Interviewer: The target is U6 snRNA-associated Sm-like protein LSm5, from Fungi incertae sedis.

Target sequence: MIELLDRSIGNRIKVILKADREFCGVLCGFDDFVNIVLEDVTEIFTNQEGRHECKLSRVLLNGNNICMIIPE

Starting nanobody, numbered sequentially along its chain: EVQLVESGGGLVQPGGSLRLSCAASGRTFSIGSMAWFRQAPGQEREFVAGINLLIGKTLYADSVRGRFTNSRDNSKNTLYLQMNSLRAEDTAVYYCAASRGIILSGHFSEDDFSYWGQGTLVTVSS

In silico complex, binder last:
Amino acid sequence: MIELLDRSIGNRIKVILKADREFCGVLCGFDDFVNIVLEDVTEIFTNQEGRHECKLSRVLLNGNNICMIIPE
Amino acid sequence: EVQLVESGGGLVQPGGSLRLSCAASGRTFSIGSMAWFRQAPGQEREFVAGINLLIGKTLYADSVRGRFTNSRDNSKNTLYLQMNSLRAEDTAVYYCAASRGIILSGHFSEDDFSYWGQGTLVTVSS
């Protein structure tokens, strides 16, 4: 288990996924496979029309799709 | 502000050794993933060595495994690359790179790194 990620529980983090998708939210928890639950979430993605944001109350992010985690 | 400063390059004979250094800011050193890349004339920049923070192990390119050793000095915020048994094919500009966070993939892509040093030249020649 990543110690830096443990210290981030309760804090806002950014999670970068494949295909230029990003999620910023409060880290609620994670498992041994780095599946991550975030709350108070802003999803950011880029398509042909530019950069977009979407607000979400809670998301589960699959560890297989995660490229990078940026602690606050 | 993030700054990466490489040093230690130079001219060395085949079979020789060099140690490269990369000085980084404390925040980058503690949070970001760090790695060494190199670029030979006329070739694409390639991964050399970096630490996988998920498992706490250094990953090495196949071409340097067993000859190069990546290490860290936390008191000086410095990453080192000890290069032994150098070959002519190791001639390149060596770059230190840092990411913004913890890289979770099993391999390091150049695209994962946001901060780059200016590079230090290593020449291996008779």
């Amino acid at each position: 288990m990543i110690e830096l990620l443990d210290r981030s529980i309760g804090n806002r983090i950014k999670v970068i996924l494949k295909a230029d998708r990003e999620f910023c939210g409060v880290l609620c928890g994670f498992d041994d496979f780095v599946n991550i639950v975030l709350e108070d979430v802003t999803e950011i993605f880029t398509n042909q029309e530019g950069r977009h944001e979407c607000k979400l109350s809670r998301v589960l992010l699959n560890g297989n799709n995660i490229c990078m985690i940026i602690p606050e | 502000e993030v700054q990466l400063v490489e040093s230690g390059g130079g001219l060395v004979q085949p079979g020789g050794s060099l140690r490269l250094s990369c000085a980084a800011s404390g925040r980058t050193f503690s949070i970001g993933s760090m790695a060494w890349f190199r670029q030979a004339p006329g070739q694409e920049r390639e991964f050399v060595a970096g630490i996988n923070l998920l498992i706490g192990k250094t990953l090495y390119a196949d071409s340097v495994r067993g000859r190069f050793t990546n290490s860290r000095d936390n008191s000086k915020n410095t990453l080192y690359l000890q290069m032994n048994s150098l070959r002519a094919e190791d001639t390149a500009v060596y770059y230190c790179a840092a990411s913004r966070g913890i890289i979770l993939s099993g391999h390091f892509s150049e695209d994962d790194f946001s901060y780059w040093g200016q590079g230090t030249l290593v020449t291996v020649s008779s």

Designer: All structures and binding changes here come from a model's prediction of each variant's interface, not from measurement.

Interviewer: What does I31L/G101H do to the nanobody?

Designer: It is predicted to destabilize the complex. Ile31 in CDR1 rests against target Pro71, while Gly101 in CDR3 grazes the target strand from Met68 to Ile70. The variant cannot be placed reliably, and neither mutation can be blamed alone.

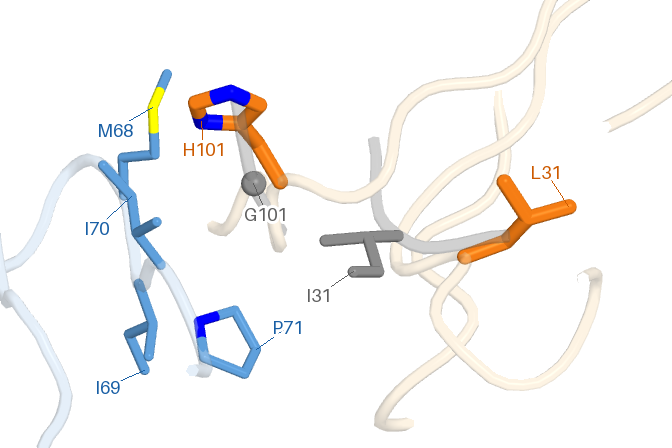
I31L/G101H near target Met68 to Pro71, with old side chains gray, new ones orange and target residues blue. Throughout, dashed lines are the polar contacts of just the one model drawn; some don't hold up in repeat predictions, and the text doesn't count them.

Interviewer: And R100F, in CDR3?

Designer: It scores below the starting design. Arg100 lies against target Ile70, close to the target's positive Lys14. Phenylalanine removes that like-charge pairing but leaves the binding mode uncertain, so arginine may offer something a nonpolar ring cannot.

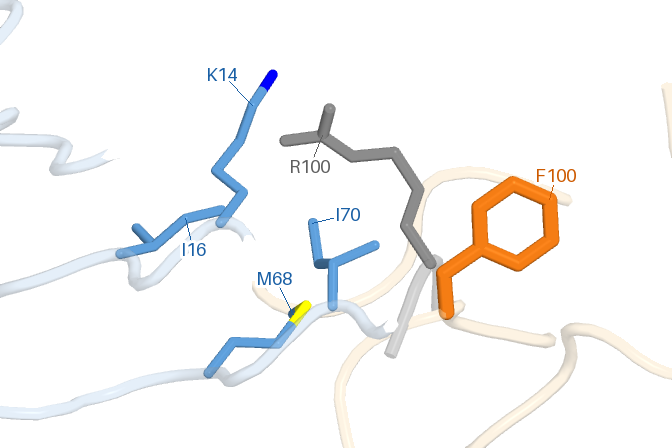
R100F laid onto the earlier pose, beside target Lys14, Ile16, Met68 and Ile70.

Interviewer: How does I55L/D112Y fare?

Designer: It is computed to be favorable and becomes the working design. Position 55 in CDR2 has no consistent contact either way. In CDR3, Asp112 only brushes target Met68, whereas tyrosine settles against both Cys67 and Met68, plausibly suiting these sulfur-containing side chains better than a charge does. Binder Ile103 also gains contact with Met68, and binder Ser105 forms a backbone hydrogen bond with Cys67, although binder Leu54 loses target Ile2. The mutations' contributions cannot be separated.

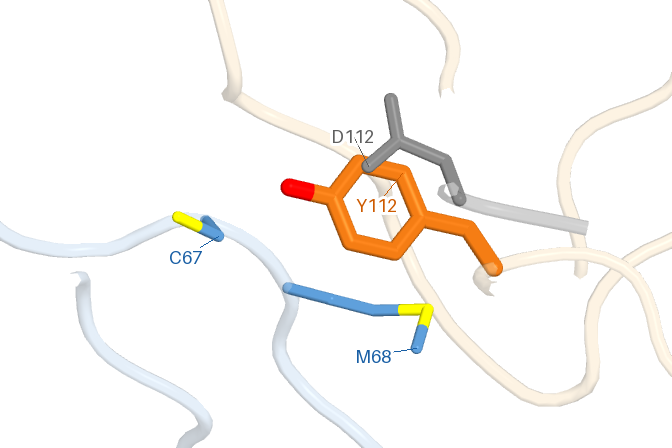
D112Y beside target Cys67 and Met68.

Interviewer: What about F29S/G106D?

Designer: This pair is predicted to stabilize the complex and is carried forward. Phe29 in CDR1 has no lasting contact, but Ser29 hydrogen-bonds through its backbone to target Arg7. Position 106 in CDR3 stays unengaged. Elsewhere, binder Leu54 regains target Ile2, binder Leu55 meets target Val34, and binder Arg100 hydrogen-bonds to target Pro71's backbone. These scattered gains suggest that the nanobody settles differently.

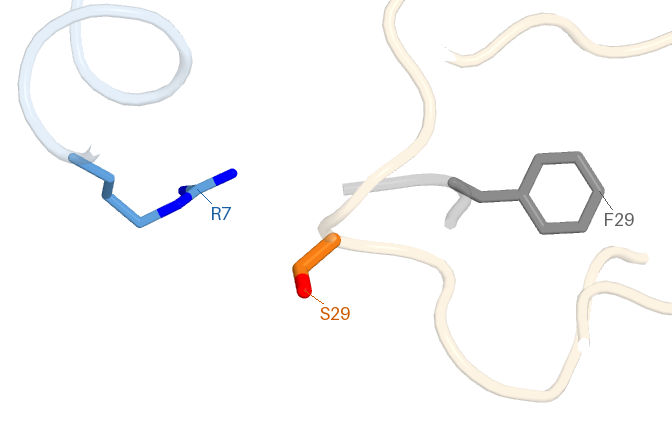
F29S near target Arg7, with the old binder laid onto the new pose.

Interviewer: What happens with L54G/R100I?

Designer: It scores far below the working design. Leu54 in CDR2 covers target Ile2, Leu5 and Val34, while glycine hardly reaches Ile2. Ile100 leans on target Ile70 but lacks arginine's hydrogen bonds to the target backbone at Pro71 and Glu72. Binder Leu55 picks up Ile2, but binder Ile102 loses its packing against target Ile69. Either mutation could be costly.

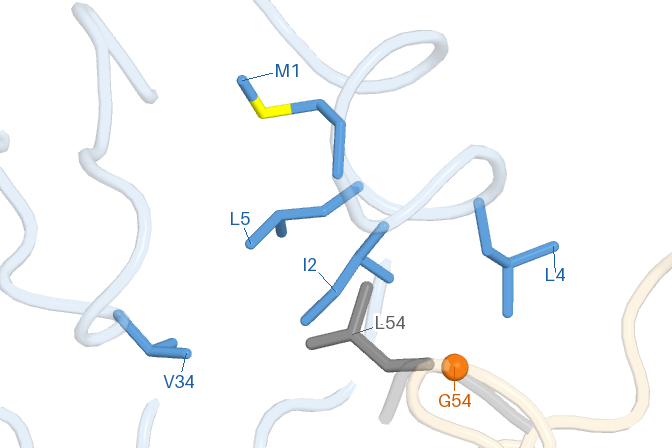
L54G among target Met1, Ile2, Leu4, Leu5 and Val34.

Interviewer: And I103L/Y112W, both in CDR3?

Designer: Together they are computed to be strongly unfavorable. Both original residues sit against target Met68, and the variant has no dependable placement. The replacements remain hydrophobic, so shape may be the difficulty.

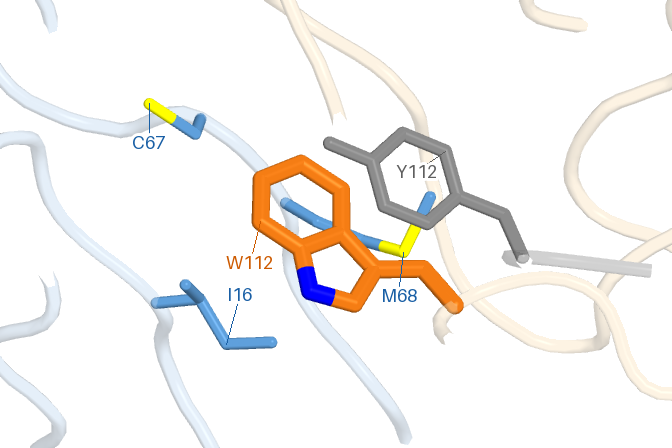
Y112W with target Ile16, Cys67 and Met68.

Interviewer: What does I102T do?

Designer: It is predicted to destabilize the complex greatly. Ile102 in CDR3 nestles against target Leu4 and Ile69 and shares a backbone hydrogen bond with Ile69. Threonine keeps the branching but is smaller and polar, probably a poor match for these neighbors, and no clear binding mode emerges.

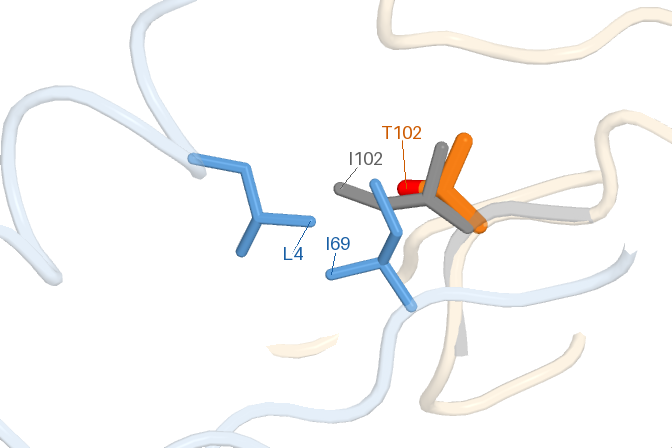
I102T beside target Leu4 and Ile69.

Interviewer: How about G101I, next door?

Designer: It scores above the working design and is kept. Where glycine only skims the target strand, isoleucine lies against its Met68 and Ile70. Alternate side chains on a strand point the same way, so one hydrophobic residue can bridge both, which likely explains the gain. The earlier histidine is more polar, though it comes with another mutation.

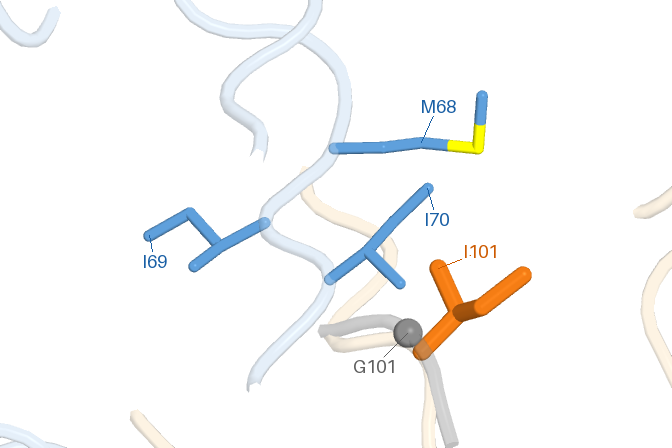
G101I alongside target Met68, Ile69 and Ile70.

Interviewer: And R100K/Y112S?

Designer: It scores about level, so the working design stays. Arg100 now forms a salt bridge with target Glu72, which lysine preserves while losing the hydrogen bond to target Pro71. Ser112 scarcely reaches target Met68. This suggests that positive charge matters at 100 and that the ring at 112 is dispensable, at least alongside lysine.

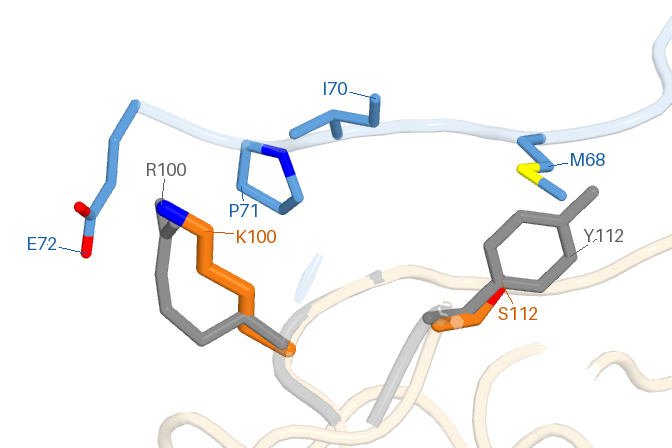
R100K/Y112S with target Met68, Ile70, Pro71 and Glu72.

Interviewer: What comes of I103G?

Designer: It is computed to be highly unfavorable. Ile103 now has only glancing contact with target Cys67 and Met68, yet the glycine variant cannot be positioned with confidence. The contacts do not explain so large an effect; perhaps glycine loosens CDR3.

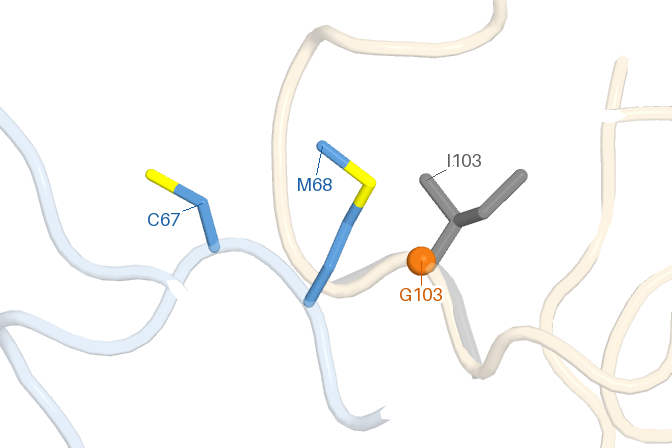
I103G near target Cys67 and Met68.

Interviewer: How does I31R/L55D compare?

Designer: It scores far below the working design. Ile31 now just brushes target Leu4, and Leu55 rests on target Val34. The variant's placement is unresolved, but both mutations bring charges toward nonpolar side chains, where shedding water would probably be costly.

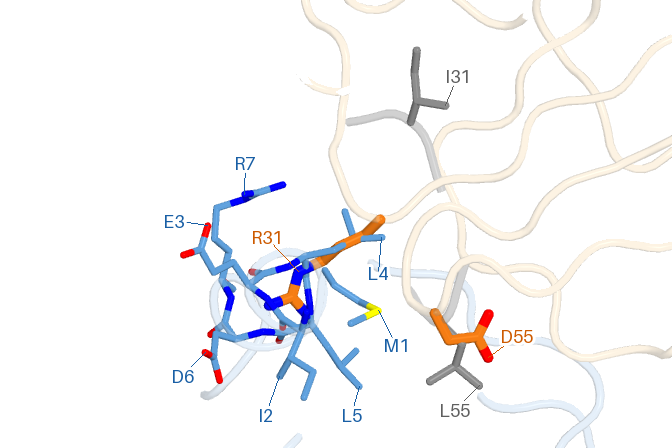
I31R/L55D laid onto the earlier pose, beside target Met1 through Arg7.

Interviewer: What about L104F, in CDR3?

Designer: It is predicted to destabilize the complex. Leu104 contacts target Ile66 and Ile69 and makes a backbone hydrogen bond with target Cys67. Phenylalanine keeps these and adds packing against target Val34 and Cys67. Binder Ser29 gains a hydrogen bond to target Arg7, while binder Arg100 loses its bond to target Pro71. The contacts give no clear explanation, though the larger ring may shift the loop.

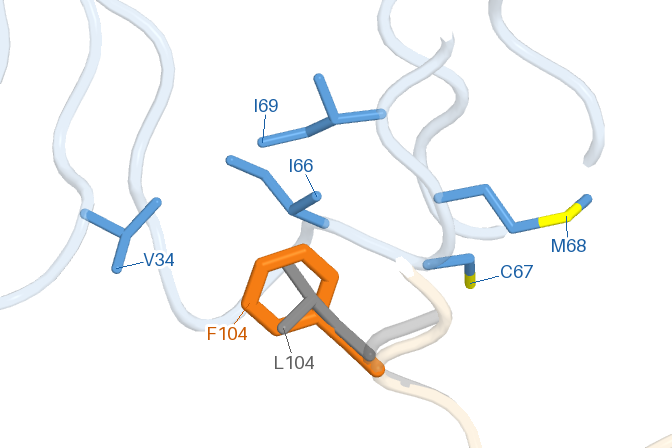
L104F among target Val34 and Ile66 through Ile69.

Interviewer: And I31M/Y112P?

Designer: That variant is computed to be unfavorable. Met31, like isoleucine, only grazes target Leu4, and Pro112 gives up most of tyrosine's contact with target Met68. Since the serine variant tolerates a similar loss, proline's backbone constraint or the methionine may be responsible.

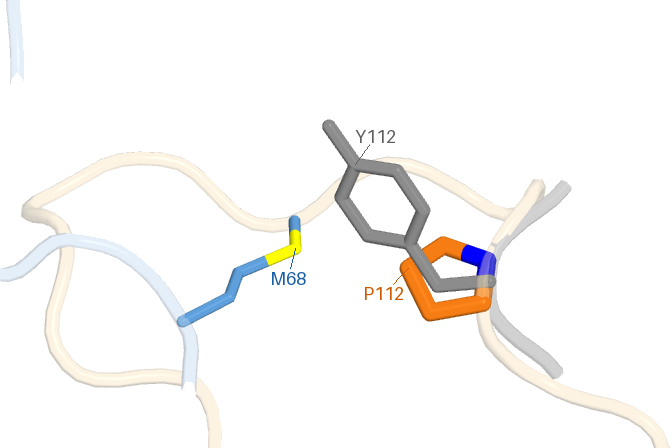
Y112P beside target Met68.

Interviewer: Where does R100H/Y112V land?

Designer: It scores far below the working design. His100 merely skims target Ile69 and Pro71, without arginine's hydrogen bond or its salt bridge to target Glu72. Val112 has little contact with target Met68. Histidine is mostly neutral, so comparison with R100K/Y112S points toward the lost charge, without isolating it.

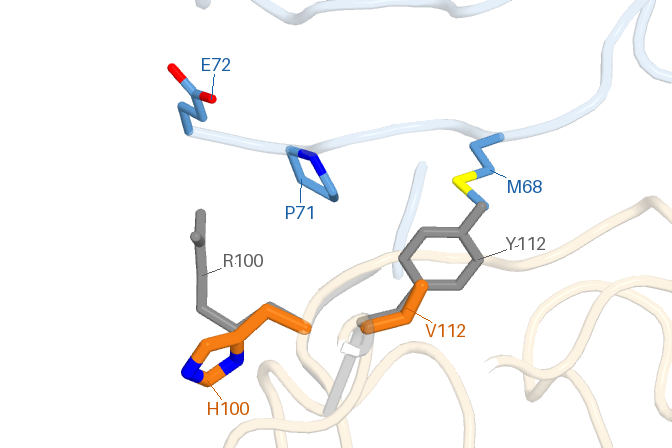
R100H/Y112V near target Met68, Pro71 and Glu72.

Interviewer: What does G32Y/Y112I do?

Designer: It is predicted to destabilize the complex severely. Gly32 in CDR1 lies just within reach of target Leu4, and Tyr112 leans on target Met68. A tyrosine may not fit at 32, but with two mutations and no trustworthy arrangement, that remains a guess.

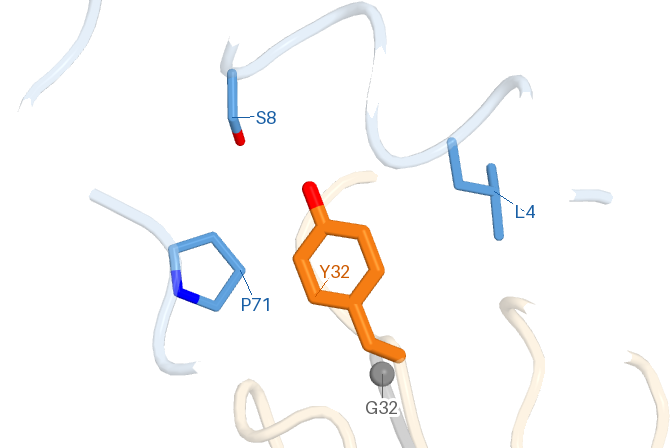
G32Y with target Leu4, Ser8 and Pro71.

Interviewer: How about L54Y?

Designer: It is computed to be very unfavorable. Tyrosine meets the same target residues as leucine, Ile2, Leu5 and Val34, so the contacts do not account for it. Taken with the glycine variant, this suggests that the patch prefers a medium-sized aliphatic side chain.

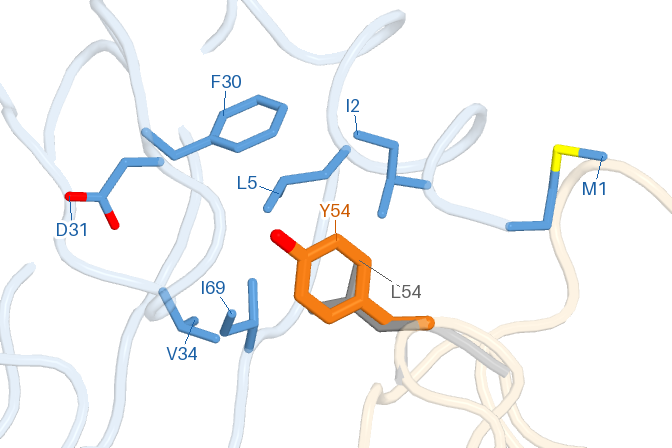
L54Y among target residues including Ile2, Leu5 and Val34.

Interviewer: And I102D?

Designer: This scores far below the working design. Aspartate replaces the hydrophobic side chain against target Leu4 and Ile69 with a charge, and the nanobody finds no convincing position. As with threonine, a small polar residue seems ill suited here.

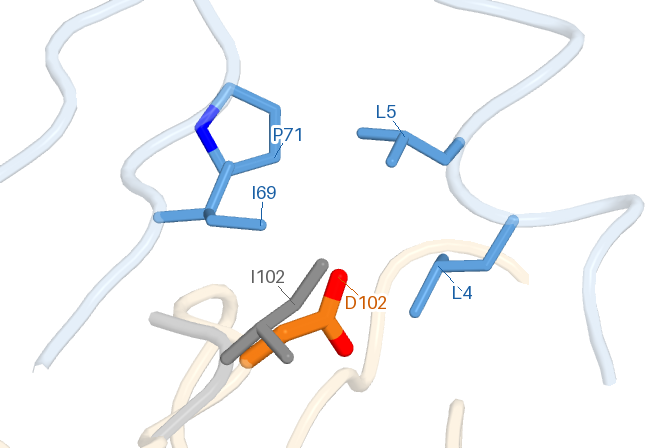
I102D laid onto the earlier pose, near target Leu4, Leu5, Ile69 and Pro71.

Interviewer: What happens with L53F/I102S?

Designer: The pair is predicted to destabilize the complex sharply. Leu53 in CDR2 only brushes target Met1 and Leu4, and the variant's own contacts are uncertain. Given the threonine and aspartate results, losing Ile102 could be enough, although Phe53 may contribute.

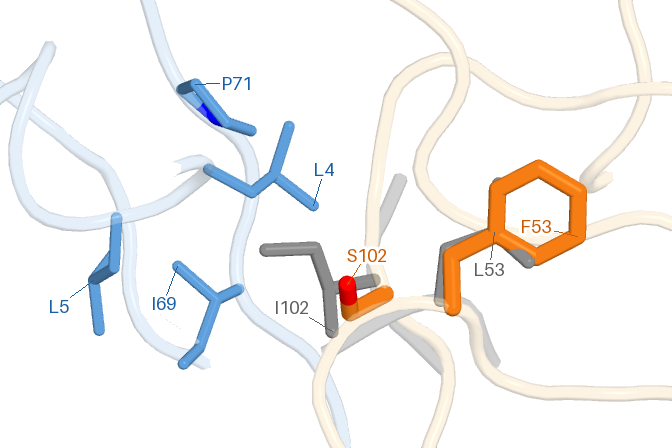
L53F/I102S laid onto the earlier pose, with target Leu4, Leu5, Ile69 and Pro71.

Interviewer: How does R100I/Y112M fare?

Designer: It is computed to be strongly unfavorable. Ile100 trades arginine's bonds to target Pro71 and Glu72 for faint contact with target Ile69 through Pro71, and Met112 has no steady hold on target Met68. This again fits a preference for positive charge at 100, though both positions change.

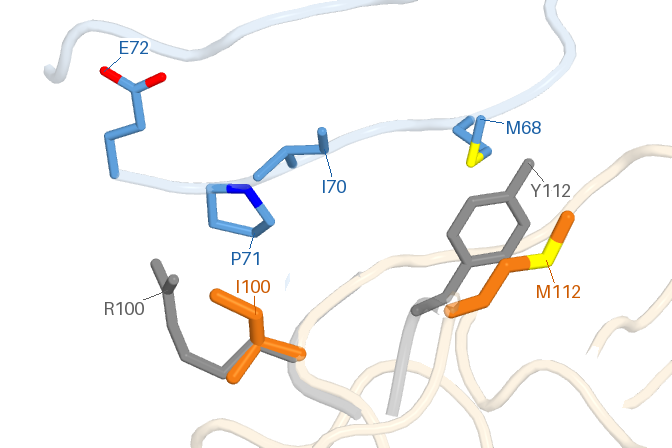
R100I/Y112M beside target Met68, Ile70, Pro71 and Glu72.

Interviewer: Which design comes out best overall?

Designer: The one carrying F29S/I55L/G101I/G106D/D112Y. It scores far above the start, with moderate confidence in its predicted interface.

Its sequence: EVQLVESGGGLVQPGGSLRLSCAASGRTSSIGSMAWFRQAPGQEREFVAGINLLLGKTLYADSVRGRFTNSRDNSKNTLYLQMNSLRAEDTAVYYCAASRIIILSDHFSEDYFSYWGQGTLVTVSS

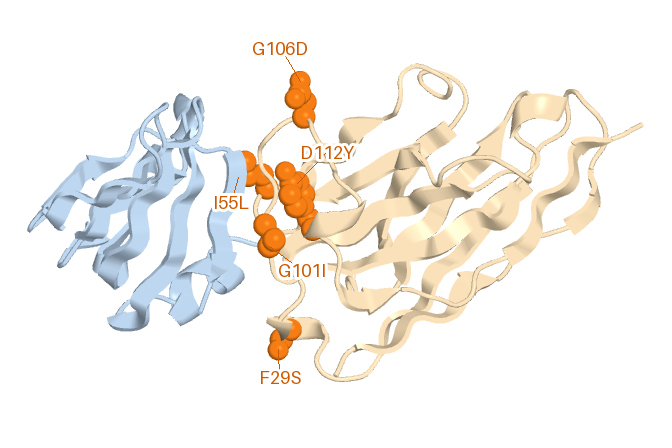
The whole final complex, with the target pale blue, the binder pale orange and side chains that differ from the start as orange spheres.

Interviewer: What does this target want from a binder?

Designer: The predictions favor a CDR3 running along the target's Cys67 to Pro71 strand, held by backbone hydrogen bonds from binder Ile102, Leu104 and Ser105. Aliphatic side chains supply most of the packing: Ile101 against target Met68 and Ile70, Ile102 against target Leu4 and Ile69, and Leu104 against target Ile66 and Ile69. In CDR2, Leu54 and Leu55 together cover the target's Ile2, Leu5 and Val34.

Around this core, they favor arginine or lysine at binder position 100, facing target Glu72. Binder Ser29's backbone reaches target Arg7, and binder Tyr112 meets target Met68, though neither residue's benefit is isolated. The predictions argue against polar residues at binder position 102, glycine at 103 and aromatic rings at 54 or 104. Mostly from paired mutations, they also discourage neutralizing 100, shrinking 54 and placing charges at 31 and 55.